Student: The target is a Cupin 2 conserved barrel domain-containing protein from Micrococcaceae.

Its sequence is: MPPKAFGPAEADPNADVHVFRAADAPEPRTGTPPAMTRKLEGDGANLIFLTFTPGQVLRAHTTAHPITLQTLQGTLKVVTDQGEVDLVVGTVMHLRAMVVHEVSAPEDAPERNVLLLTMLTGERHSTDPTAAA

The starting minibinder is: GFAKNYKRDADVLQNVLIYGMEGNLKALDELIRKLEEAINDPSVSPRLRRKLAILLPYVREMREALERGDDAAFDRVLDRFNDRVQELMRER

A model of the two together, with the target as the first chain:
């Protein structure tokens, strides 16, 4: 089997245990899109951190996998065809694959807002001894 | 390799989108390399190769914008790239 299908995420996918904190999220970027970093392409899931400043938008799109969305820090809003959700800390959303969603930090949000996006990839992203490189 | 590790075109396209959204020269260089390899790999389905070939110019344009420090151009191309990826994900 060849190495990982994509280049490595930040964390070693072969470690048995991974721990991340909101402070591990990427530094904010300028412009409309949030900063994004792949933290882990793990066994069964990919973990992605995004950092939004007020007014930044992850524009409406779909993902090929079911996902969960939760805010680790600050305040975010999620819009789907079912309506708007205030994604405050303590709220978790689950979206089936291909559900259209948009995530934004409201203009009155704090300066730093961190989203955890977990892609529920299943076994095809599980441990590859060669790190799929 | 790259394109053969996933069951669906949409799975591969999802990874392509994530690389573009990370938006740094290393990620974009790696993405270009992987796209070129997959497009030229006869074991990758013709349909998927076509979709990847459609996306490659967007990735190159994003890289060029990032290399010259033109963040506004990068953001505009990224928007178009995202739209195109979404369209291709929905094709059967």
């Amino acid at each position: 089997m060849p190495p990982k299908a994509f280049g490595p995420a930040e964390a070693d996918p072969n470690a048995d245990v991974h721990v991340f904190r909101a402070a591990d999220a990427p530094e904010p970027r300028t412009g409309t899109p949030p900063a994004m970093t792949r933290k882990l392409e793990g066994d069964g899931a990919n973990l992605i951190f995004l950092t939004f400043t007020p007014g930044q938008v992850l524009r409406a799109h779909t993902t090929a996998h079911p996902i969960t969305l939760q805010t680790l820090q600050g305040t975010l809003k999620v819009v789907t065809d079912q309506g708007e959700v205030d994604l405050v800390v303590g709220t978790v959303m689950h979206l089936r694959a291909m559900v259209v969603h948009e995530v934004s930090a409201p203009e009155d949000a704090p300066e730093r807002n961190v989203l955890l996006l977990t892609m529920l990839t299943g076994e095809r992203h599980s441990t590859d001894p060669t790190a799929a490189a | 390799g790259f394109a053969k590790n996933y069951k669906r075109d949409a799975d591969v396209l999802q990874n392509v989108l994530i690389y573009g959204m990370e938006g740094n020269l290393k990620a974009l260089d790696e993405l270009i390399r992987k796209l070129e390899e997959a497009i030229n790999d006869p074991s990758v389905s013709p349909r998927l190769r076509r979709k990847l070939a459609i996306l490659l110019p967007y990735v190159r344009e994003m890289r060029e914008a990032l290399e010259r420090g033109d963040d506004a151009a990068f953001d505009r191309v990224l928007d178009r790239f995202n739209d195109r990826v979404q369209e291709l994900m929905r094709e059967r």

Tutor: All the structures and binding outcomes we discuss are computed predictions, not laboratory measurements.

Student: Is Gln14Tyr + Glu22Gln in the binder good or bad for binding?

Tutor: Bad, by prediction. In the starting design, our baseline, both positions lie on helix 1. Gln14 rests against the target's Thr63, Ala64 and Met119 and hydrogen-bonds to the Ala64 backbone. Glu22 meets target Met36 and Thr37 and bonds to the Arg38 backbone. The variant cannot be placed reliably on the target, and neither change can be blamed alone.

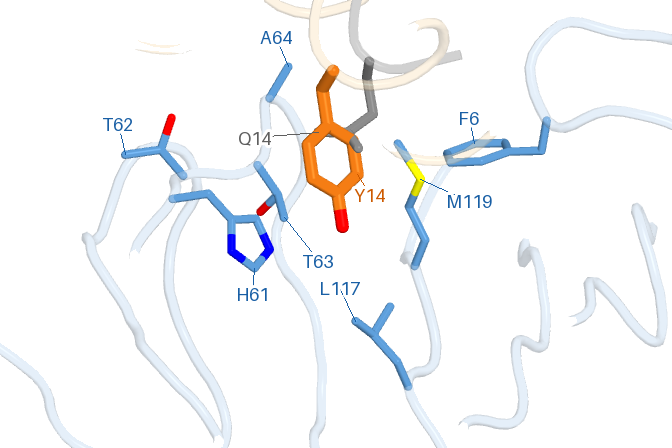
Gln14Tyr near target Thr63, Ala64 and Met119, with the old side chain gray, the new one orange and target residues blue. Only one of the repeated predictions is pictured each time, with dashes for its possible hydrogen bonds; the text goes by what most predictions agree on, which may be fewer bonds.

Student: What does Arg90Lys do to the strength of the complex?

Tutor: Nothing notable is predicted, so the baseline stays. Arg90, on binder helix 4, only grazes target Met98, and lysine finds no lasting contact. Binder Leu31 picks up target Phe6, without evident benefit.

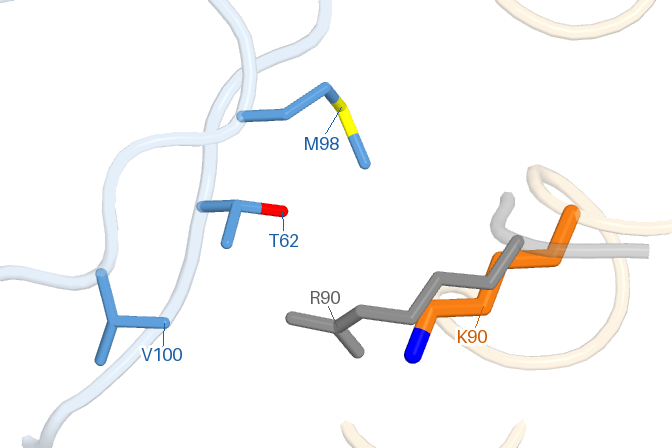
Arg90Lys with target Thr62, Met98 and Val100.

Student: Can you tell me how binding shifts, if at all, with Glu22Arg?

Tutor: Predicted binding shifts downward. The glutamate that bonds to the target's Arg38 backbone becomes a longer, positive residue, and no dependable bound arrangement emerges. Arginine probably cannot stand in for a hydrogen-bond acceptor here.

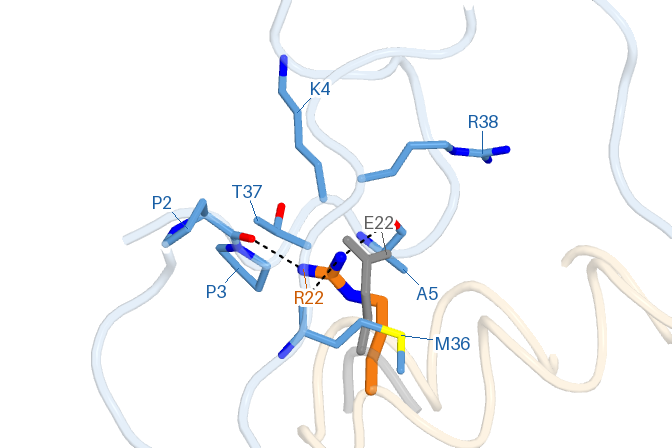
Glu22Arg with target Met36, Thr37 and Arg38.

Student: Consider Gln14Glu. Does it raise, lower or preserve binding?

Tutor: It raises predicted binding and joins the baseline. Glutamate keeps glutamine's contacts and adds target His65, lying against it and hydrogen-bonding to both its backbone and its side chain. A carboxylate accepts hydrogen bonds at both oxygens, which plausibly suits this loop. The binder also resettles: Asp75 and Asn82 gain bonds to target Thr32 and the Ala60 backbone, respectively, while binder Ile18 leaves target Arg38.

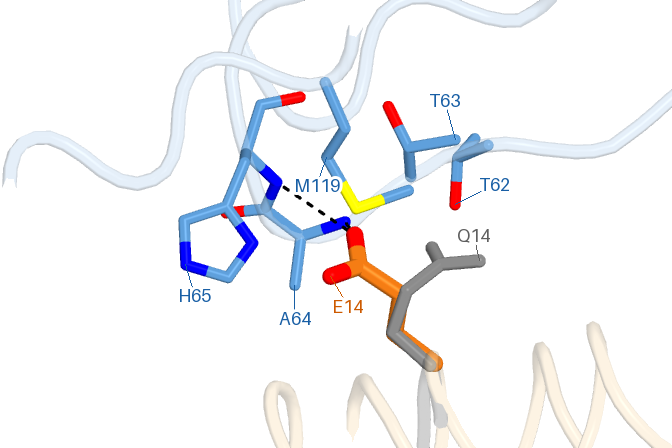
Gln14Glu with target Thr63, Ala64, His65 and Met119.

Student: Should I expect Glu14Gln + Leu78Val to leave binding intact, or change it?

Tutor: Expect a change for the worse. Returning to glutamine gives up the bonds to target His65. On helix 4, Leu78 leans on target Pro33, whereas the shorter valine has no stable partner. The binder shifts too, and either change could contribute.

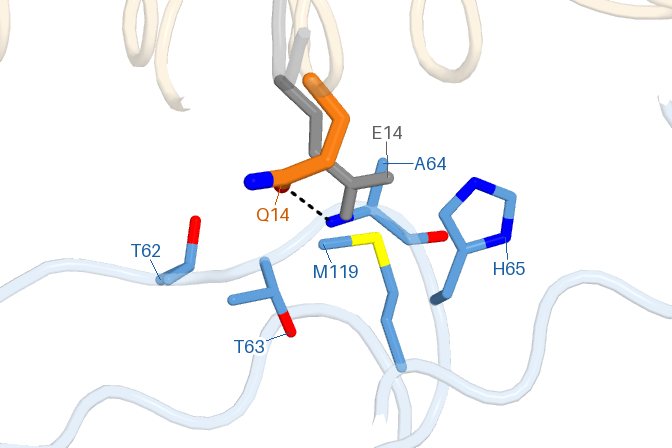
Glu14Gln with target Thr63, Ala64, His65 and Met119.

Student: Should I prioritize Asn15Trp + Glu22Gln when choosing which binders to make?

Tutor: No, predicted binding falls. Asn15, on helix 1, hydrogen-bonds to target Arg38, which tryptophan merely brushes. Gln22 still touches target Met36 but lacks glutamate's bond to the Arg38 backbone. Both changes remove polar links to the same strand residue and the binder moves, so their effects cannot be separated.

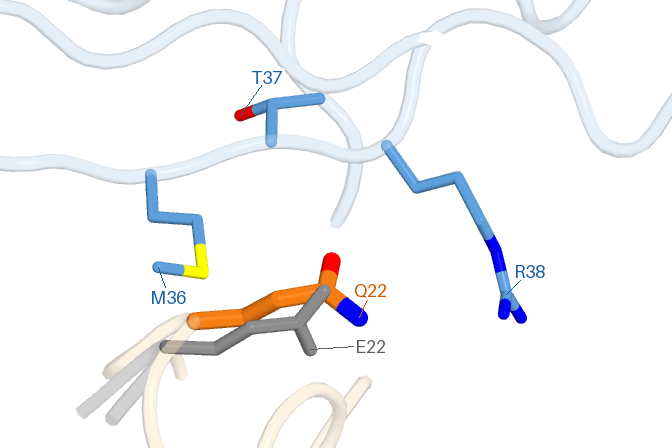
Glu22Gln with target Met36, Thr37 and Arg38.

Student: Good or bad for binding: Glu14Ile + Glu22Ser?

Tutor: Very bad in the prediction, with no trustworthy placement of the binder. Isoleucine's side chain cannot reproduce Glu14's hydrogen bonds to target Ala64 and His65, and serine may be too short to reach the target's Arg38 backbone. Losing these links together could explain the large drop.

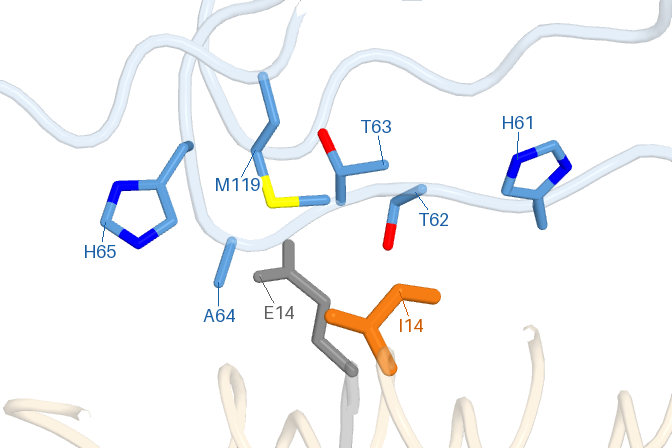
Glu14Ile with target Thr63, Ala64, His65 and Met119.

Student: What does Ile18Phe do to the strength of the complex?

Tutor: It strengthens the modelled complex, so Phe18 joins Glu14 in the baseline. Before the change, this helix 1 position rests only on target Met119. Phenylalanine also reaches target Met36, Ile48, Thr63 and Leu117. Most of these are nonpolar strand residues, so the larger ring probably covers a hydrophobic patch that isoleucine leaves partly open. Elsewhere, binder Phe74 gains target Arg29, while binder Glu22 draws away from Met36.

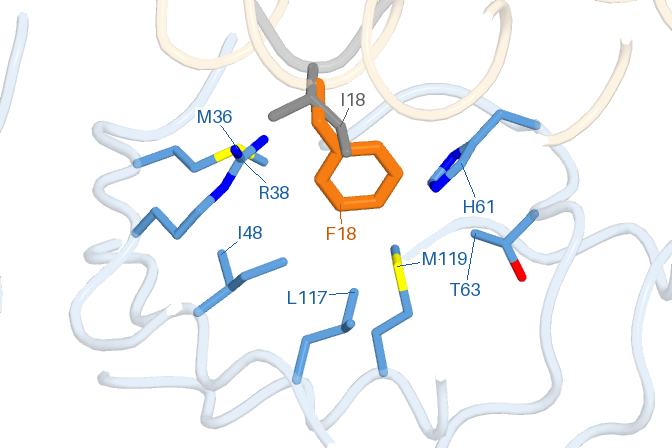
Ile18Phe with target Met36, Ile48, Thr63, Leu117 and Met119.

Student: How does binding shift, if at all, with Glu14Met?

Tutor: It is predicted to shift sharply downward. Methionine still lies against target Thr63 and Ala64, but loses His65, Met119 and all of glutamate's hydrogen bonds. The binder moves, and its Leu17 and Met89 part from target His61 and Ala64, respectively. This isolated change suggests that the loop needs a polar partner, and that occupying the space is not enough.

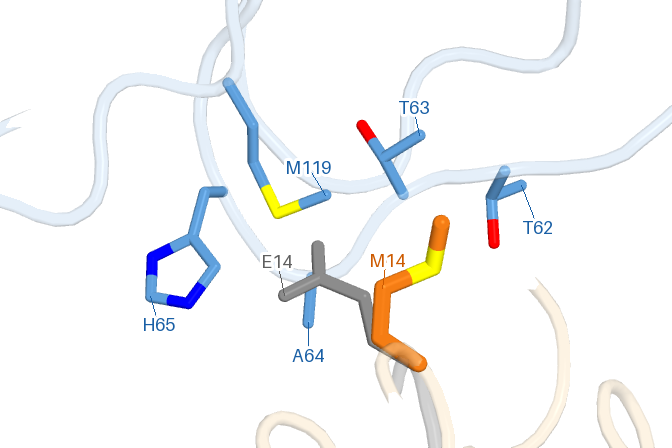
Glu14Met with target Thr63, Ala64, His65 and Met119.

Student: Consider Gln86Ile. Does it raise, lower or preserve binding?

Tutor: It greatly lowers computed binding. Gln86, on helix 4, sits against target His61 and Thr62 and hydrogen-bonds to Thr62's backbone and side chain. Isoleucine touches the same residues but cannot make those bonds, which is the likely cost. Farther along the helix, the binder also loses links to target Arg29, Thr30 and Thr32.

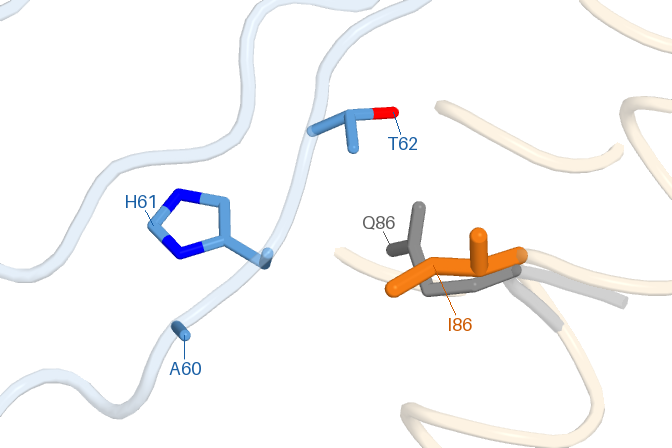
Gln86Ile with target Ala60, His61 and Thr62.

Student: Should I expect Phe74Trp to leave binding intact, or change it?

Tutor: Expect it to worsen. Phe74, on helix 4, lies against target Arg29, while tryptophan settles on Pro33 instead. Binder Met89 also loses target Met98. The bulkier ring may fit this target loop less well, though the contacts give no clear cause.

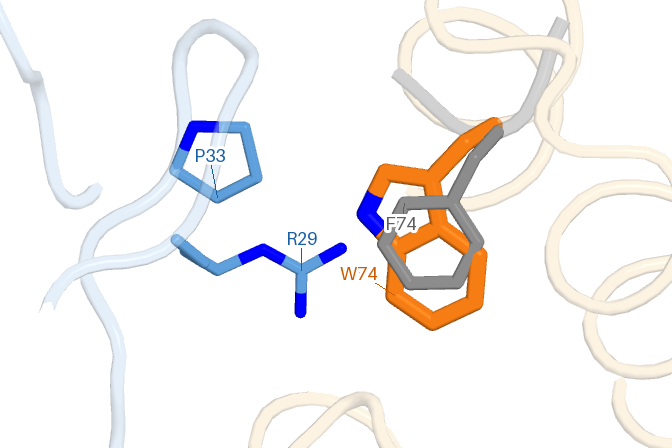
Phe74Trp with target Arg29 and Pro33.

Student: Should Gln86Tyr be a priority to make?

Tutor: No, predicted binding falls steeply. Tyrosine stays against target His61 and Thr62, but despite its hydroxyl it does not replace the hydrogen bonds to Thr62. The binder shifts, and its Asn82 loses the bond to the target's Ala60 backbone. The reach and geometry of glutamine's amide seem to matter, beyond simply having a polar group.

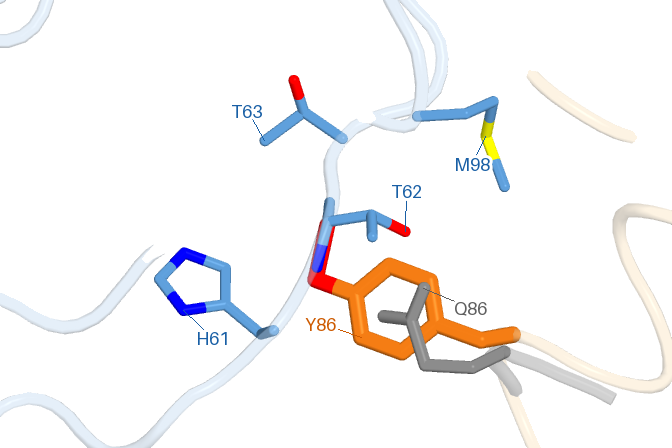
Gln86Tyr with target His61, Thr62, Thr63 and Met98.

Student: On the current baseline, is Glu22Arg good or bad for binding?

Tutor: Bad, by a large predicted margin. Here Glu22 only skims target Arg29, Met36, Thr37 and Arg38, and arginine just skims Met36. Yet the binder repositions: its Phe18 loses target Ile48, while its Tyr19 and Leu31 meet target Phe6. Reversing the charge near the target's arginines may disturb how the whole helix sits.

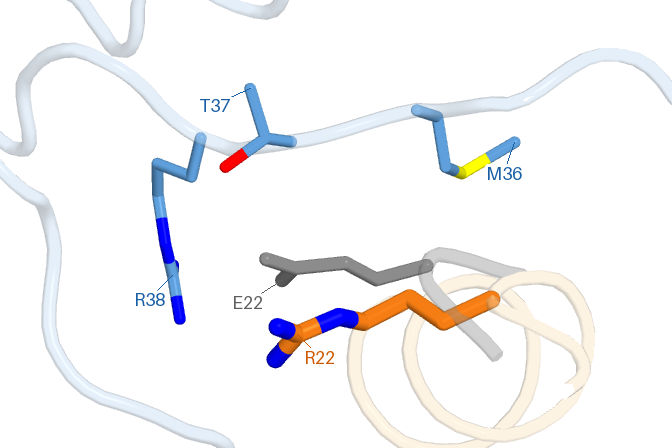
Glu22Arg beside target Met36, Thr37 and Arg38.

Student: What does Glu22Ser alone do to the strength of the complex?

Tutor: It weakens the predicted complex. Serine actually makes closer contact, with target Phe6 and Met36, but the binder shifts. Its Met21 loses target Met36, its Phe74 loses Arg29, and its Asp75 loses a bond to the Thr32 backbone. Since a neutral replacement also hurts, glutamate may help orient the binder even when its direct contacts are light.

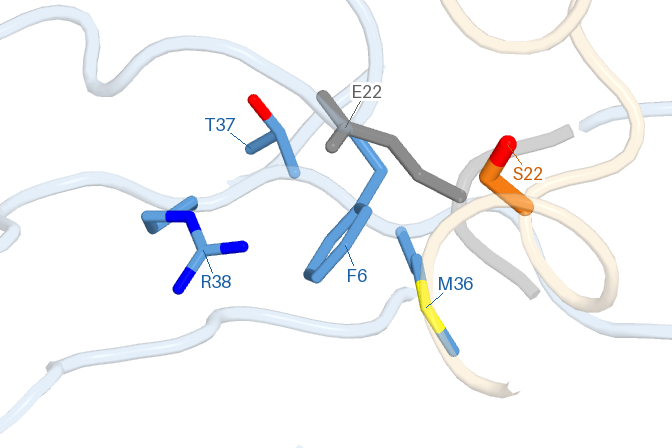
Glu22Ser with target Phe6, Met36, Thr37 and Arg38.

Student: Could you tell me whether binding shifts with Tyr19Arg + Val77Ala?

Tutor: It shifts upward in the prediction, and both changes enter the baseline. Tyr19, on helix 1, hardly reaches target Arg38, and arginine puts a like charge near it, which is normally unfavorable. Position 77, on helix 4, has no persistent target contact before or after. As the binder adjusts, its Glu22 settles against target Met36 and its Asp75 against Thr32, while its Asp83 loses a salt bridge to target Arg59. These contacts do not readily explain the gain, and neither change can take the credit alone.

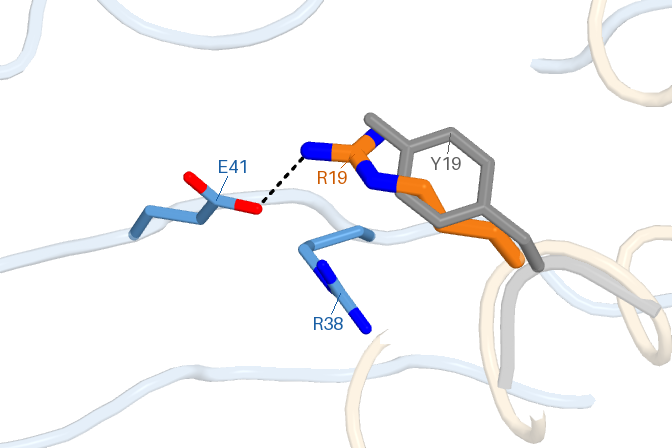
Tyr19Arg with target Arg38 and Glu41.

Student: Consider Gln86Val. Does it raise, lower or preserve binding?

Tutor: It lowers predicted binding, so the baseline keeps glutamine. Valine still touches target His61, but the hydrogen bonds to Thr62 disappear, as with isoleucine and tyrosine. Added contact between binder Asp79 and target Arg59 apparently does not compensate.

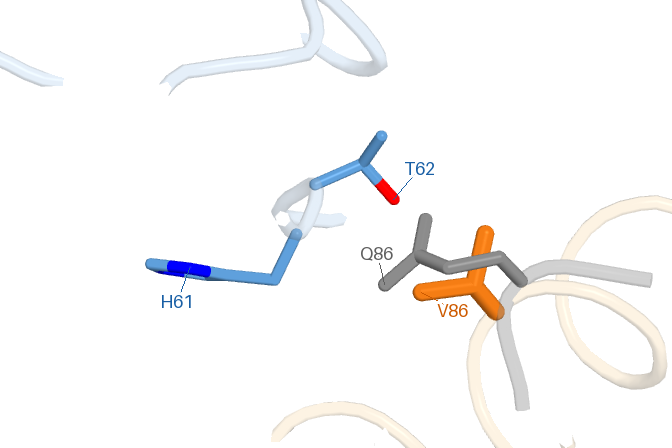
Gln86Val with target His61 and Thr62.

Student: Which design comes out best overall?

Tutor: The one carrying Gln14Glu + Ile18Phe + Tyr19Arg + Val77Ala. It is predicted to bind far better than the starting design, and its interface is modelled with confidence.

Its sequence is: GFAKNYKRDADVLENVLFRGMEGNLKALDELIRKLEEAINDPSVSPRLRRKLAILLPYVREMREALERGDDAAFDRALDRFNDRVQELMRER

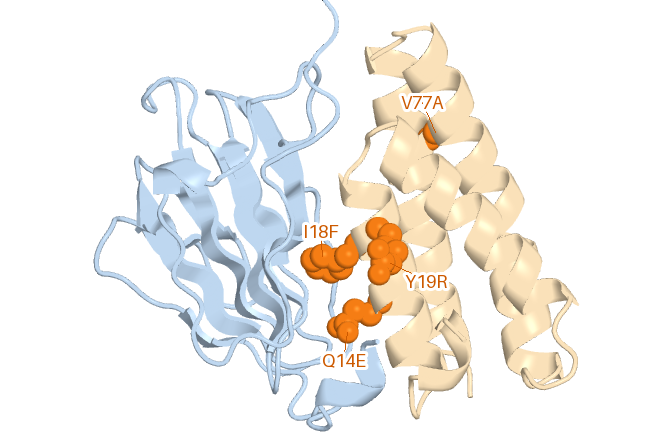
The whole final complex, with the target pale blue, the binder pale orange and side chains that differ from the start as orange spheres.

Student: What does this target want from a binder?

Tutor: The predictions favor a hydrophobic contact patch flanked by well-placed hydrogen bonds, carried mainly by helices 1 and 4. On helix 1, they favor phenylalanine at 18 to cover target Met36, Ile48, Leu117 and Met119, and glutamate at 14 to bond with the target's Ala64 and His65. They also favor keeping glutamate at 22, possibly for orientation.

On helix 4, they favor glutamine at 86 for its bonds to target Thr62, and phenylalanine over tryptophan at 74. Binder Leu78 rests on target Pro33, binder Asp71 and Asp75 bond to target Thr30 and Thr32, and binder Asp75 and Asp79 form salt bridges with target Arg59, though no variant isolates these roles. The binder's Arg19 and Ala77 are supported only as a pair.

The predictions argue against nonpolar replacements at 14, side chains at 86 that give up the hydrogen bonds, and removing or, above all, reversing the negative charge at 22.